The target was a PaaX-like C-terminal domain-containing protein from Nocardioidaceae, possibly a single domain of it. Its binding site lay mostly on helices, where arginines stood among aromatic and aliphatic side chains, and extended onto neighbouring loops.

Target sequence: MTWNQTHERYRLLNEAEAELRSGVARRLPWSPAHAEAFGTPERLAQALRHRWRIRFQAQLDPTLSQEEYEATFADLLADLAPLMGRIGTHEFREELADASA

Starting antibody Fv: VH: QVQLVQSGAEVKKPGASVKVSCKAFGYTFDSYTIHWVRQAPGQGLEWVGWIHPVLDDTNYAQKFQGRVTMTRDTSISTAYMELSRLRSDDTAVYYCAREQEVGILDYAMDYWGQGTMVTVSS VL: DIQMTQSPSSVSASVGDRVTIACRASQSIFSALNWYQQRPGKAPQLLIYAASKLHSGVPSRFSGSGSGTDFTLTINSLQPEDFATYYCQQTLRLPTTFGGGTKLEIK

Computed backbone of the complex, before any changes:
Amino acid sequence: MTWNQTHERYRLLNEAEAELRSGVARRLPWSPAHAEAFGTPERLAQALRHRWRIRFQAQLDPTLSQEEYEATFADLLADLAPLMGRIGTHEFREELADASA
Amino acid sequence: QVQLVQSGAEVKKPGASVKVSCKAFGYTFDSYTIHWVRQAPGQGLEWVGWIHPVLDDTNYAQKFQGRVTMTRDTSISTAYMELSRLRSDDTAVYYCAREQEVGILDYAMDYWGQGTMVTVSS
Amino acid sequence: DIQMTQSPSSVSASVGDRVTIACRASQSIFSALNWYQQRPGKAPQLLIYAASKLHSGVPSRFSGSGSGTDFTLTINSLQPEDFATYYCQQTLRLPTTFGGGTKLEIK
Repeated sequence: MTWNQTHERYRLLNEAEAELRSGVARRLPWSPAHAEAFGTPERLAQALRHRWRIRFQAQLDPTLSQEEYEATFADLLADLAPLMGRIGTHEFREELADASA
Repeated sequence: QVQLVQSGAEVKKPGASVKVSCKAFGYTFDSYTIHWVRQAPGQGLEWVGWIHPVLDDTNYAQKFQGRVTMTRDTSISTAYMELSRLRSDDTAVYYCAREQEVGILDYAMDYWGQGTMVTVSS
Repeated sequence: DIQMTQSPSSVSASVGDRVTIACRASQSIFSALNWYQQRPGKAPQLLIYAASKLHSGVPSRFSGSGSGTDFTLTINSLQPEDFATYYCQQTLRLPTTFGGGTKLEIK
């Protein structure tokens, strides 16, 4: 993969996430540029889910209590809830539904 | 059928490098993270690292930082792990494994290669 | 790093027995725990993911339970092919880490 291809993928990921979070995009953004960079909408969704996993893992403080861990995870789920219908897998949506009940 | 086929056994001297390949069959290679896990003779499993397909994003266990490089060639559906400055305690079977997402933050290694024995001896 | 401690390190049992293997995490991992089976000379195989969900094709005599820090793998009515080493793995935080393994041997 060339440097330009890598840069374009990061740019498209950043734009897609921003559009979804702002509410501007009600569906996963998809254009010829996305198709060239990711191949399929499912791969773009996978890339976004991977980014969120890495961010959450980086935010975990190893000194947190059990209760603090649970609260942090609940906050992540609340942050993700508006987006999961558009980019979540079946397993992600099931997990989110359980947590919000 | 999903299958991961690894390169053959290697015998190396201390200080050398080894590059193990992992060729994927039966699925869209570009869509899945590949993990590398090793197992010294008679010992347990130890995670070495991963390479994610989208950005060639890598993460390595701290003990391998600076000595391991994971790459891939999507044109031939092959992942690679290169380990440098080998020492005798790097003697192990090295496995590649495909990642399957199973939850918001959860994943599992659902298909494994057959393993590649790397022996480091003087 | 999250440390995963398995117990016992080995267990002897007979065909037909029920065996329970424990795995403890050094901090809460919610349900982000997998179990793998490794038969002698073979690569590991996924048994259970998300603490309690059976991977496709895994016999129902295998079950997993637990959340937080304490997890168990239970094998009901052992079969000859179940004599293997079992590993737990936490997937919540990088680096992902494995337990030290539990070797299940024939009595």

Binder residues are labelled heavy or light, and each chain is numbered sequentially rather than by an antibody scheme. Every structure and binding outcome here came from prediction, not measurement.

At the start, heavy E99 and E101 in CDR-H3 formed salt bridges with target R53 and R49, respectively. CDR-H2 gathered around target H50, while the light chain covered target F56, Q57, L60 and Y69. Each mutant was built from, and compared with, the best design so far, called the template.

The first mutant carried light R93V in CDR-L3, where the arginine had rested against target L60 and hydrogen-bonded to its backbone. It was predicted to bind more tightly and became the template. The valine only grazed target Q57, L60 and Y69, so new contacts did not explain the gain. A compact, uncharged residue may have been easier to accommodate beside the leucine.

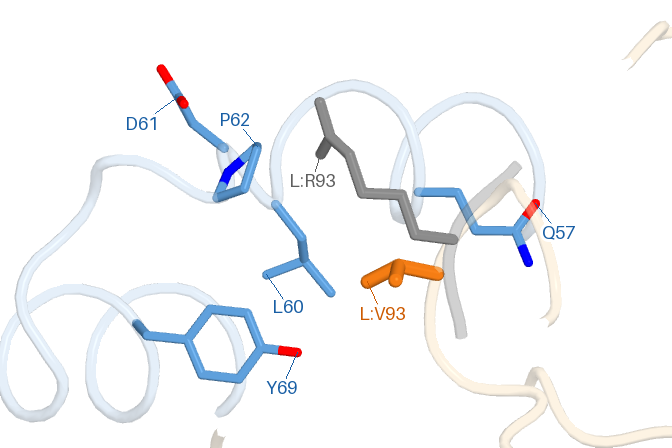
Light R93V is shown with the old side chain in gray, the new one in orange, and target Q57, L60, P62 and Y69 in blue. Throughout, dashed lines are the polar contacts of just the one model drawn; the discussion ignores those that don't recur across predictions.

The next mutant combined heavy L105D with light L92W and V93G. Heavy L105 had touched target R53, F56 and L80, light L92 had touched target F56 and L60, and light V93 had brushed target L60. The combination underperformed severely in silico and could not be placed reliably on the target. Putting a carboxylate in a largely hydrophobic patch was a plausible cause, but the mutations were not tested separately.

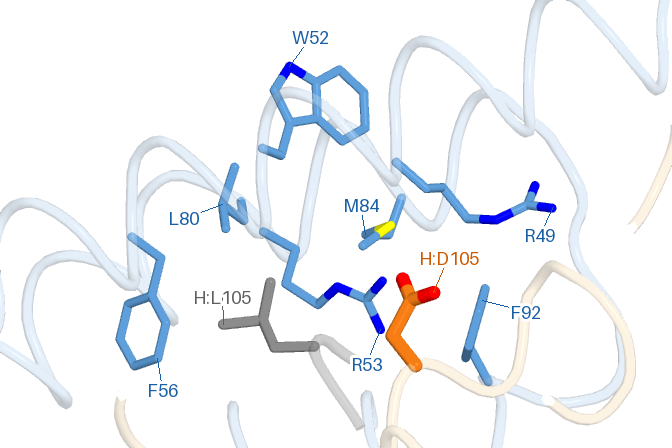
Heavy L105D is laid onto the template's pose, near target R53, F56 and L80.

Heavy V54L lengthened a CDR-H2 residue that lay against target F38 and A47 and made a backbone hydrogen bond to target R9. This mutant outperformed the template in silico and replaced it. The leucine kept the hydrogen bond and packed against target R9 and F38, while heavy L55 picked up target A47. Better filling of this surface probably outweighed a lost hydrogen bond between heavy H52 and target H50.

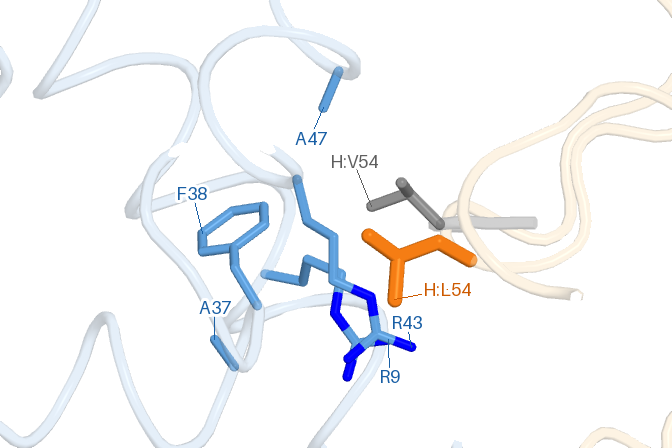
Heavy V54L is shown with target R9, F38 and A47.

Heavy E99D shortened the acidic side chain paired with target R53. The mutant was predicted to bind more weakly and was set aside. Aspartate kept the salt bridge, but heavy E101 switched from target R49 to R53. Glutamate's extra methylene apparently let each acid serve its own arginine.

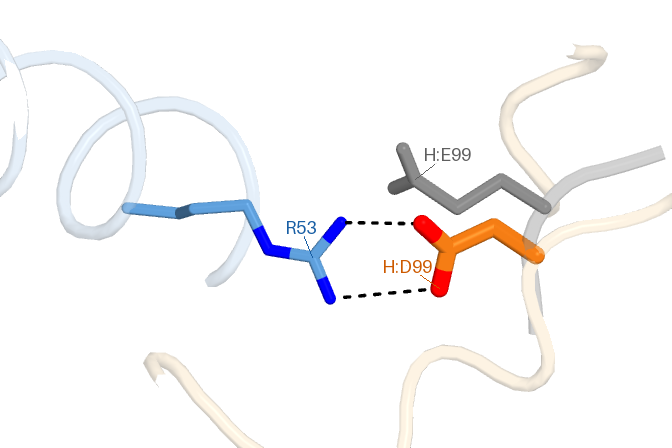
Heavy E99D is shown with target R53.

Heavy S31W, heavy D57Q and light F30I were then made together. The serine had skimmed target R43 and Q46, the aspartate had hydrogen-bonded to target H50, and the phenylalanine had no persistent contact in this template. Predicted binding was far weaker. The tryptophan met target F38 and R43, the glutamine bonded to target Y10, and the isoleucine reached target F73. However, the salt bridge from heavy D30 to target R43 disappeared, as did a hydrogen bond from heavy H52 to target Q46. The new contacts may not have repaid the polar ones lost.

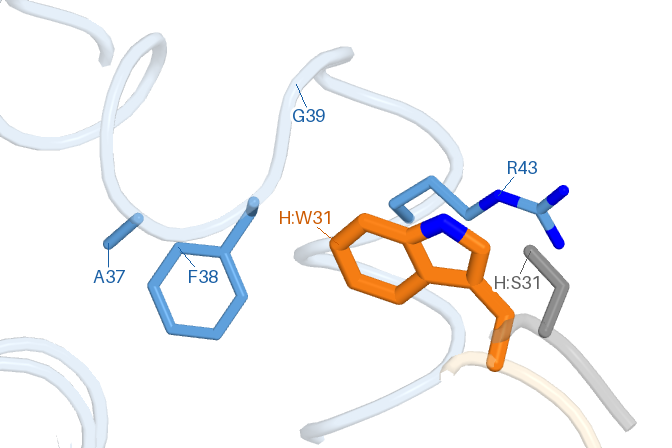
Heavy S31W is shown with target A37, F38 and R43.

Another mutant joined heavy D30Q to light S28T and V93W. The aspartate had paired with target R43, the serine had grazed target Q66, and the valine had leaned on target L60. This set underperformed by a wide margin in silico. Glutamine still touched target R43 but formed no salt bridge, threonine changed little, and tryptophan spread across target L60, D61 and P62. Either the missing charge or the added bulk could have been responsible.

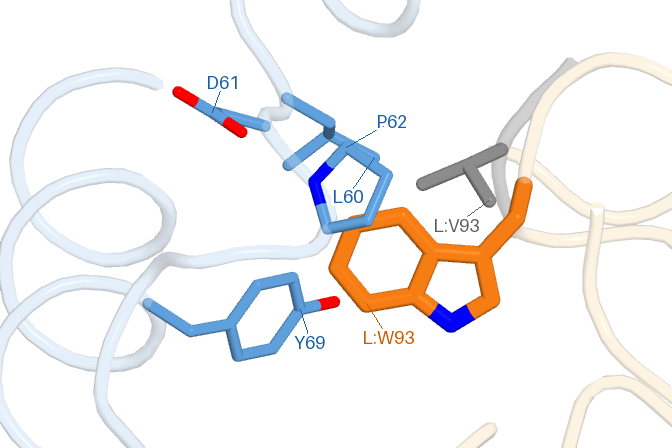
Light V93W is shown with target L60, D61 and P62.

Heavy L105M replaced a leucine seated against target W52, F56 and F73. Predicted binding was essentially unchanged, and the template stayed. Methionine contacted target W52, R53 and F56, suggesting that a flexible hydrophobic chain could do the same job.

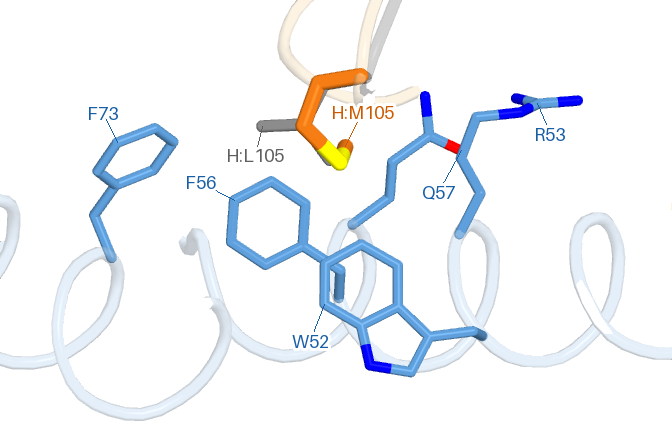
Heavy L105M is shown with target W52, R53, F56 and F73.

Light F30I was next made alone, at a CDR-L1 position with no stable target partner. It performed about as well as the template in silico and was not retained. Isoleucine found no lasting contact either, and heavy D30 lost its salt bridge to target R43. The earlier triple mutant containing light F30I therefore probably suffered from its heavy-chain mutations or from the combination.

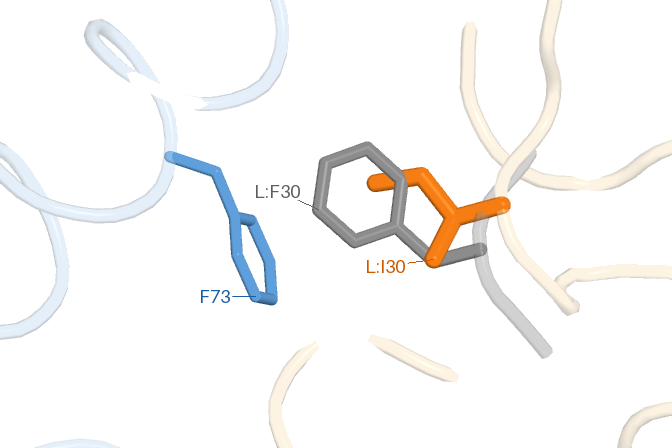
Light F30I is shown with target F73.

Heavy L55R altered a leucine that nestled among target R9, L13, A47 and H50 and made a backbone hydrogen bond to target Y10. The mutant was predicted to bind much more weakly. The antibody adopted a different pose, with the arginine against target V24. A partly hydrophobic pocket bordered by target R9 probably could not accept a long, positive side chain.

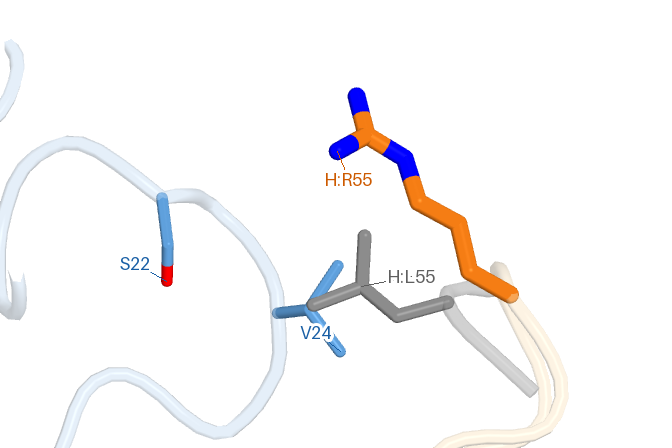
Heavy L55R is shown near target S22 and V24, with the template laid onto the mutant's pose.

Heavy L105F put a ring where leucine had met target W52, F56 and F73. The result in silico was roughly level, so leucine remained. Phenylalanine touched target F56, F73 and L77. Taken with the methionine mutant, this suggested that hydrophobic character mattered more here than exact shape.

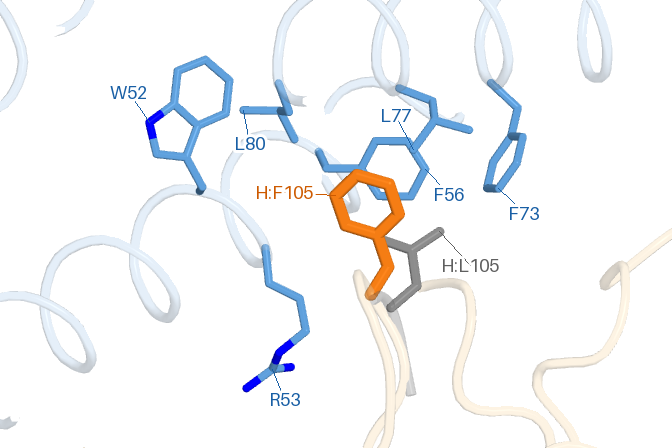
Heavy L105F is shown with target F56, F73 and L77.

Light Q27S trimmed a glutamine that lay against target P62 and Y69, hydrogen-bonding to the proline's backbone and to the tyrosine. Predicted binding hardly moved, and the template was kept. Serine only brushed target P62. The glutamine's bonds may have been worth little because water could replace them.

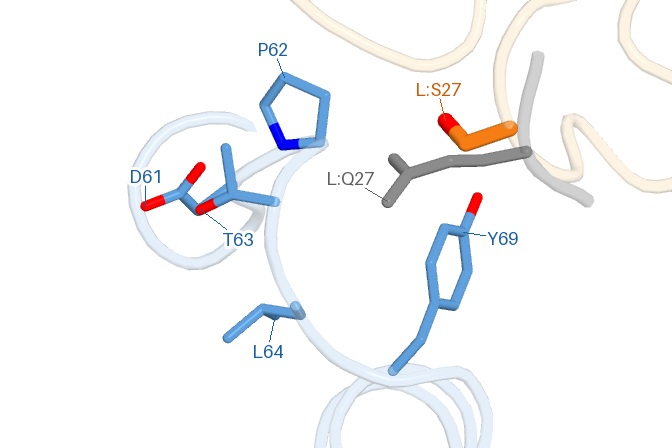
Light Q27S is shown with target P62, L64 and Y69.

Heavy T28W enlarged a CDR-H1 residue in glancing contact with target R43. The mutant roughly matched the template in silico and was not carried forward. Tryptophan did pack against that arginine, but the extra contact apparently added little.

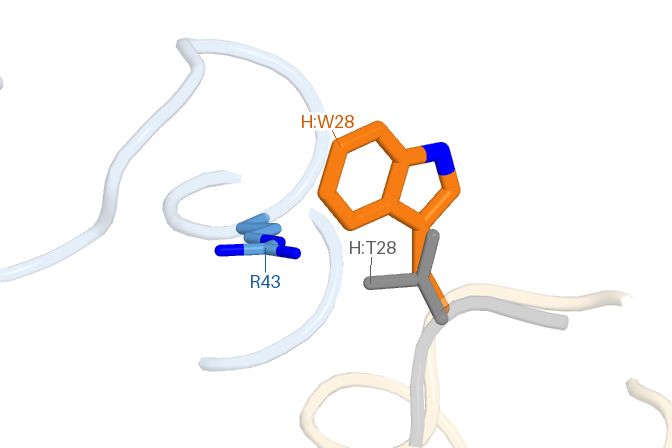
Heavy T28W is shown with target R43.

Heavy D30Y exchanged the aspartate salt-bridged to target R43 for a neutral aromatic residue. It was predicted to bind far more weakly. Tyrosine packed against the arginine and hydrogen-bonded to it, while bonds from heavy H52 to target Q46 and from heavy I104 to target E95 were lost. Like the mutant containing heavy D30Q, this pointed to a preference for an acid. The bridge alone was an incomplete explanation, since light F30I had lost it without a clear penalty.

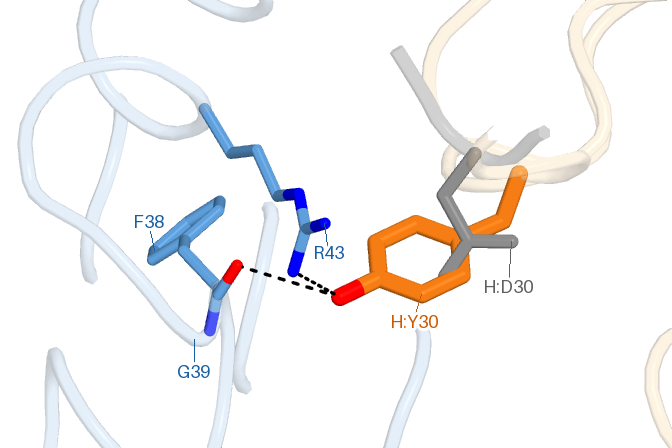
Heavy D30Y is shown with target F38, G39 and R43.

Heavy E101K reversed the charge of a residue that paired with target R49 and touched target F92. It underperformed the template in silico. Lysine lay against target R49 and M84, the pose shifted, and heavy I104 lost its hold on target E95. Repulsion between the lysine and the arginine was the likely cause.

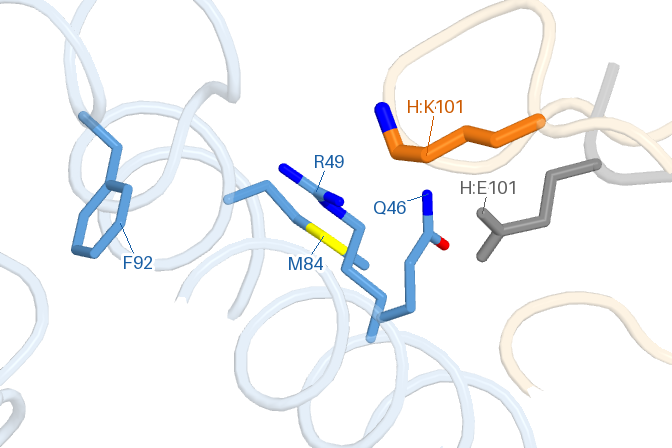
Heavy E101K is shown with target R49, M84 and F92.

Heavy I104F was combined with light A32I and H55E. Heavy I104 had contacted target L77, F92, E95 and L96, whereas neither light residue touched the target consistently. This mutant was predicted to bind more tightly and became the template. Phenylalanine settled against target L77, A81 and M84, and the two new light residues still lacked stable contacts. Elsewhere, backbone hydrogen bonds formed from light S28 to target Y69 and from light T91 and L92 to target Q57, and heavy D106 no longer sat near the like-charged target E95. These adjustments may have helped, although the same bonds had appeared in mutants that underperformed.

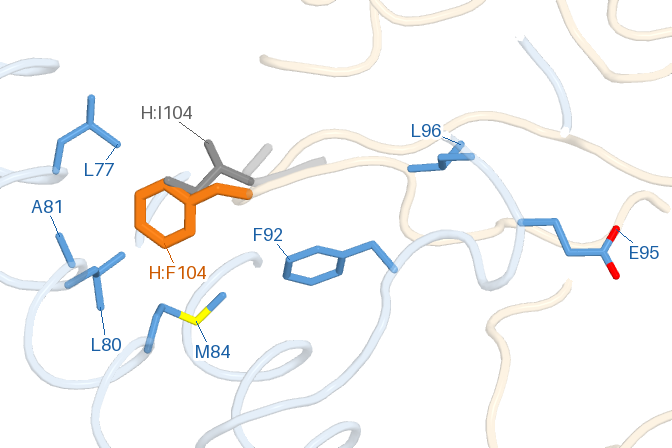
Heavy I104F is shown with target L77, A81, M84, F92 and E95.

Heavy F104I then removed the ring lying against target L77, A81 and M84, leaving both light mutations in place. Predicted binding was about the same, so the template kept phenylalanine. The restored isoleucine packed against target M84 alone. The ring thus seemed dispensable, and the preceding gain probably owed more to one or both light mutations, acting indirectly.

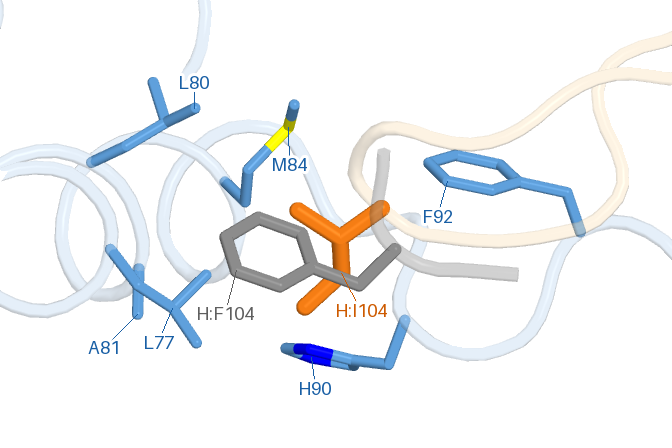
Heavy F104I is shown with target L77, A81 and M84.

The best design carried heavy V54L and I104F with light A32I, H55E and R93V. Its interface was modelled with confidence, and it was predicted to bind far more tightly than the starting antibody.

Final sequence: VH: QVQLVQSGAEVKKPGASVKVSCKAFGYTFDSYTIHWVRQAPGQGLEWVGWIHPLLDDTNYAQKFQGRVTMTRDTSISTAYMELSRLRSDDTAVYYCAREQEVGFLDYAMDYWGQGTMVTVSS VL: DIQMTQSPSSVSASVGDRVTIACRASQSIFSILNWYQQRPGKAPQLLIYAASKLESGVPSRFSGSGSGTDFTLTINSLQPEDFATYYCQQTLVLPTTFGGGTKLEIK

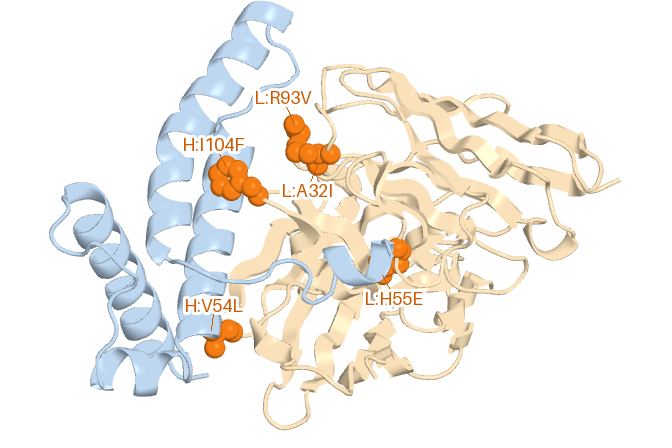
The whole final complex is shown with the target in pale blue, the binder in pale orange, and side chains that differ from the start as orange spheres.

Against this target, the predictions favored acids facing the arginines: heavy D30 at target R43, heavy E101 at target R49, and glutamate rather than aspartate at heavy 99 for target R53. They also favored leucines at heavy 54 and 55, near target F38 and L13, and hydrophobic residues in CDR-H3, where isoleucine or phenylalanine served at heavy 104 and leucine, methionine or phenylalanine at heavy 105.

In the light chain, the preferred design kept L92 against target F56, placed a compact valine at 93 beside target L60, and included the I32 and E55 pair. Light 27, light 30 and heavy 28 tolerated the replacements tried. The changes to avoid, by these predictions, were positive charge at heavy 55 or 101, loss of the acid at heavy 30 and, less certainly, an acid at heavy 105.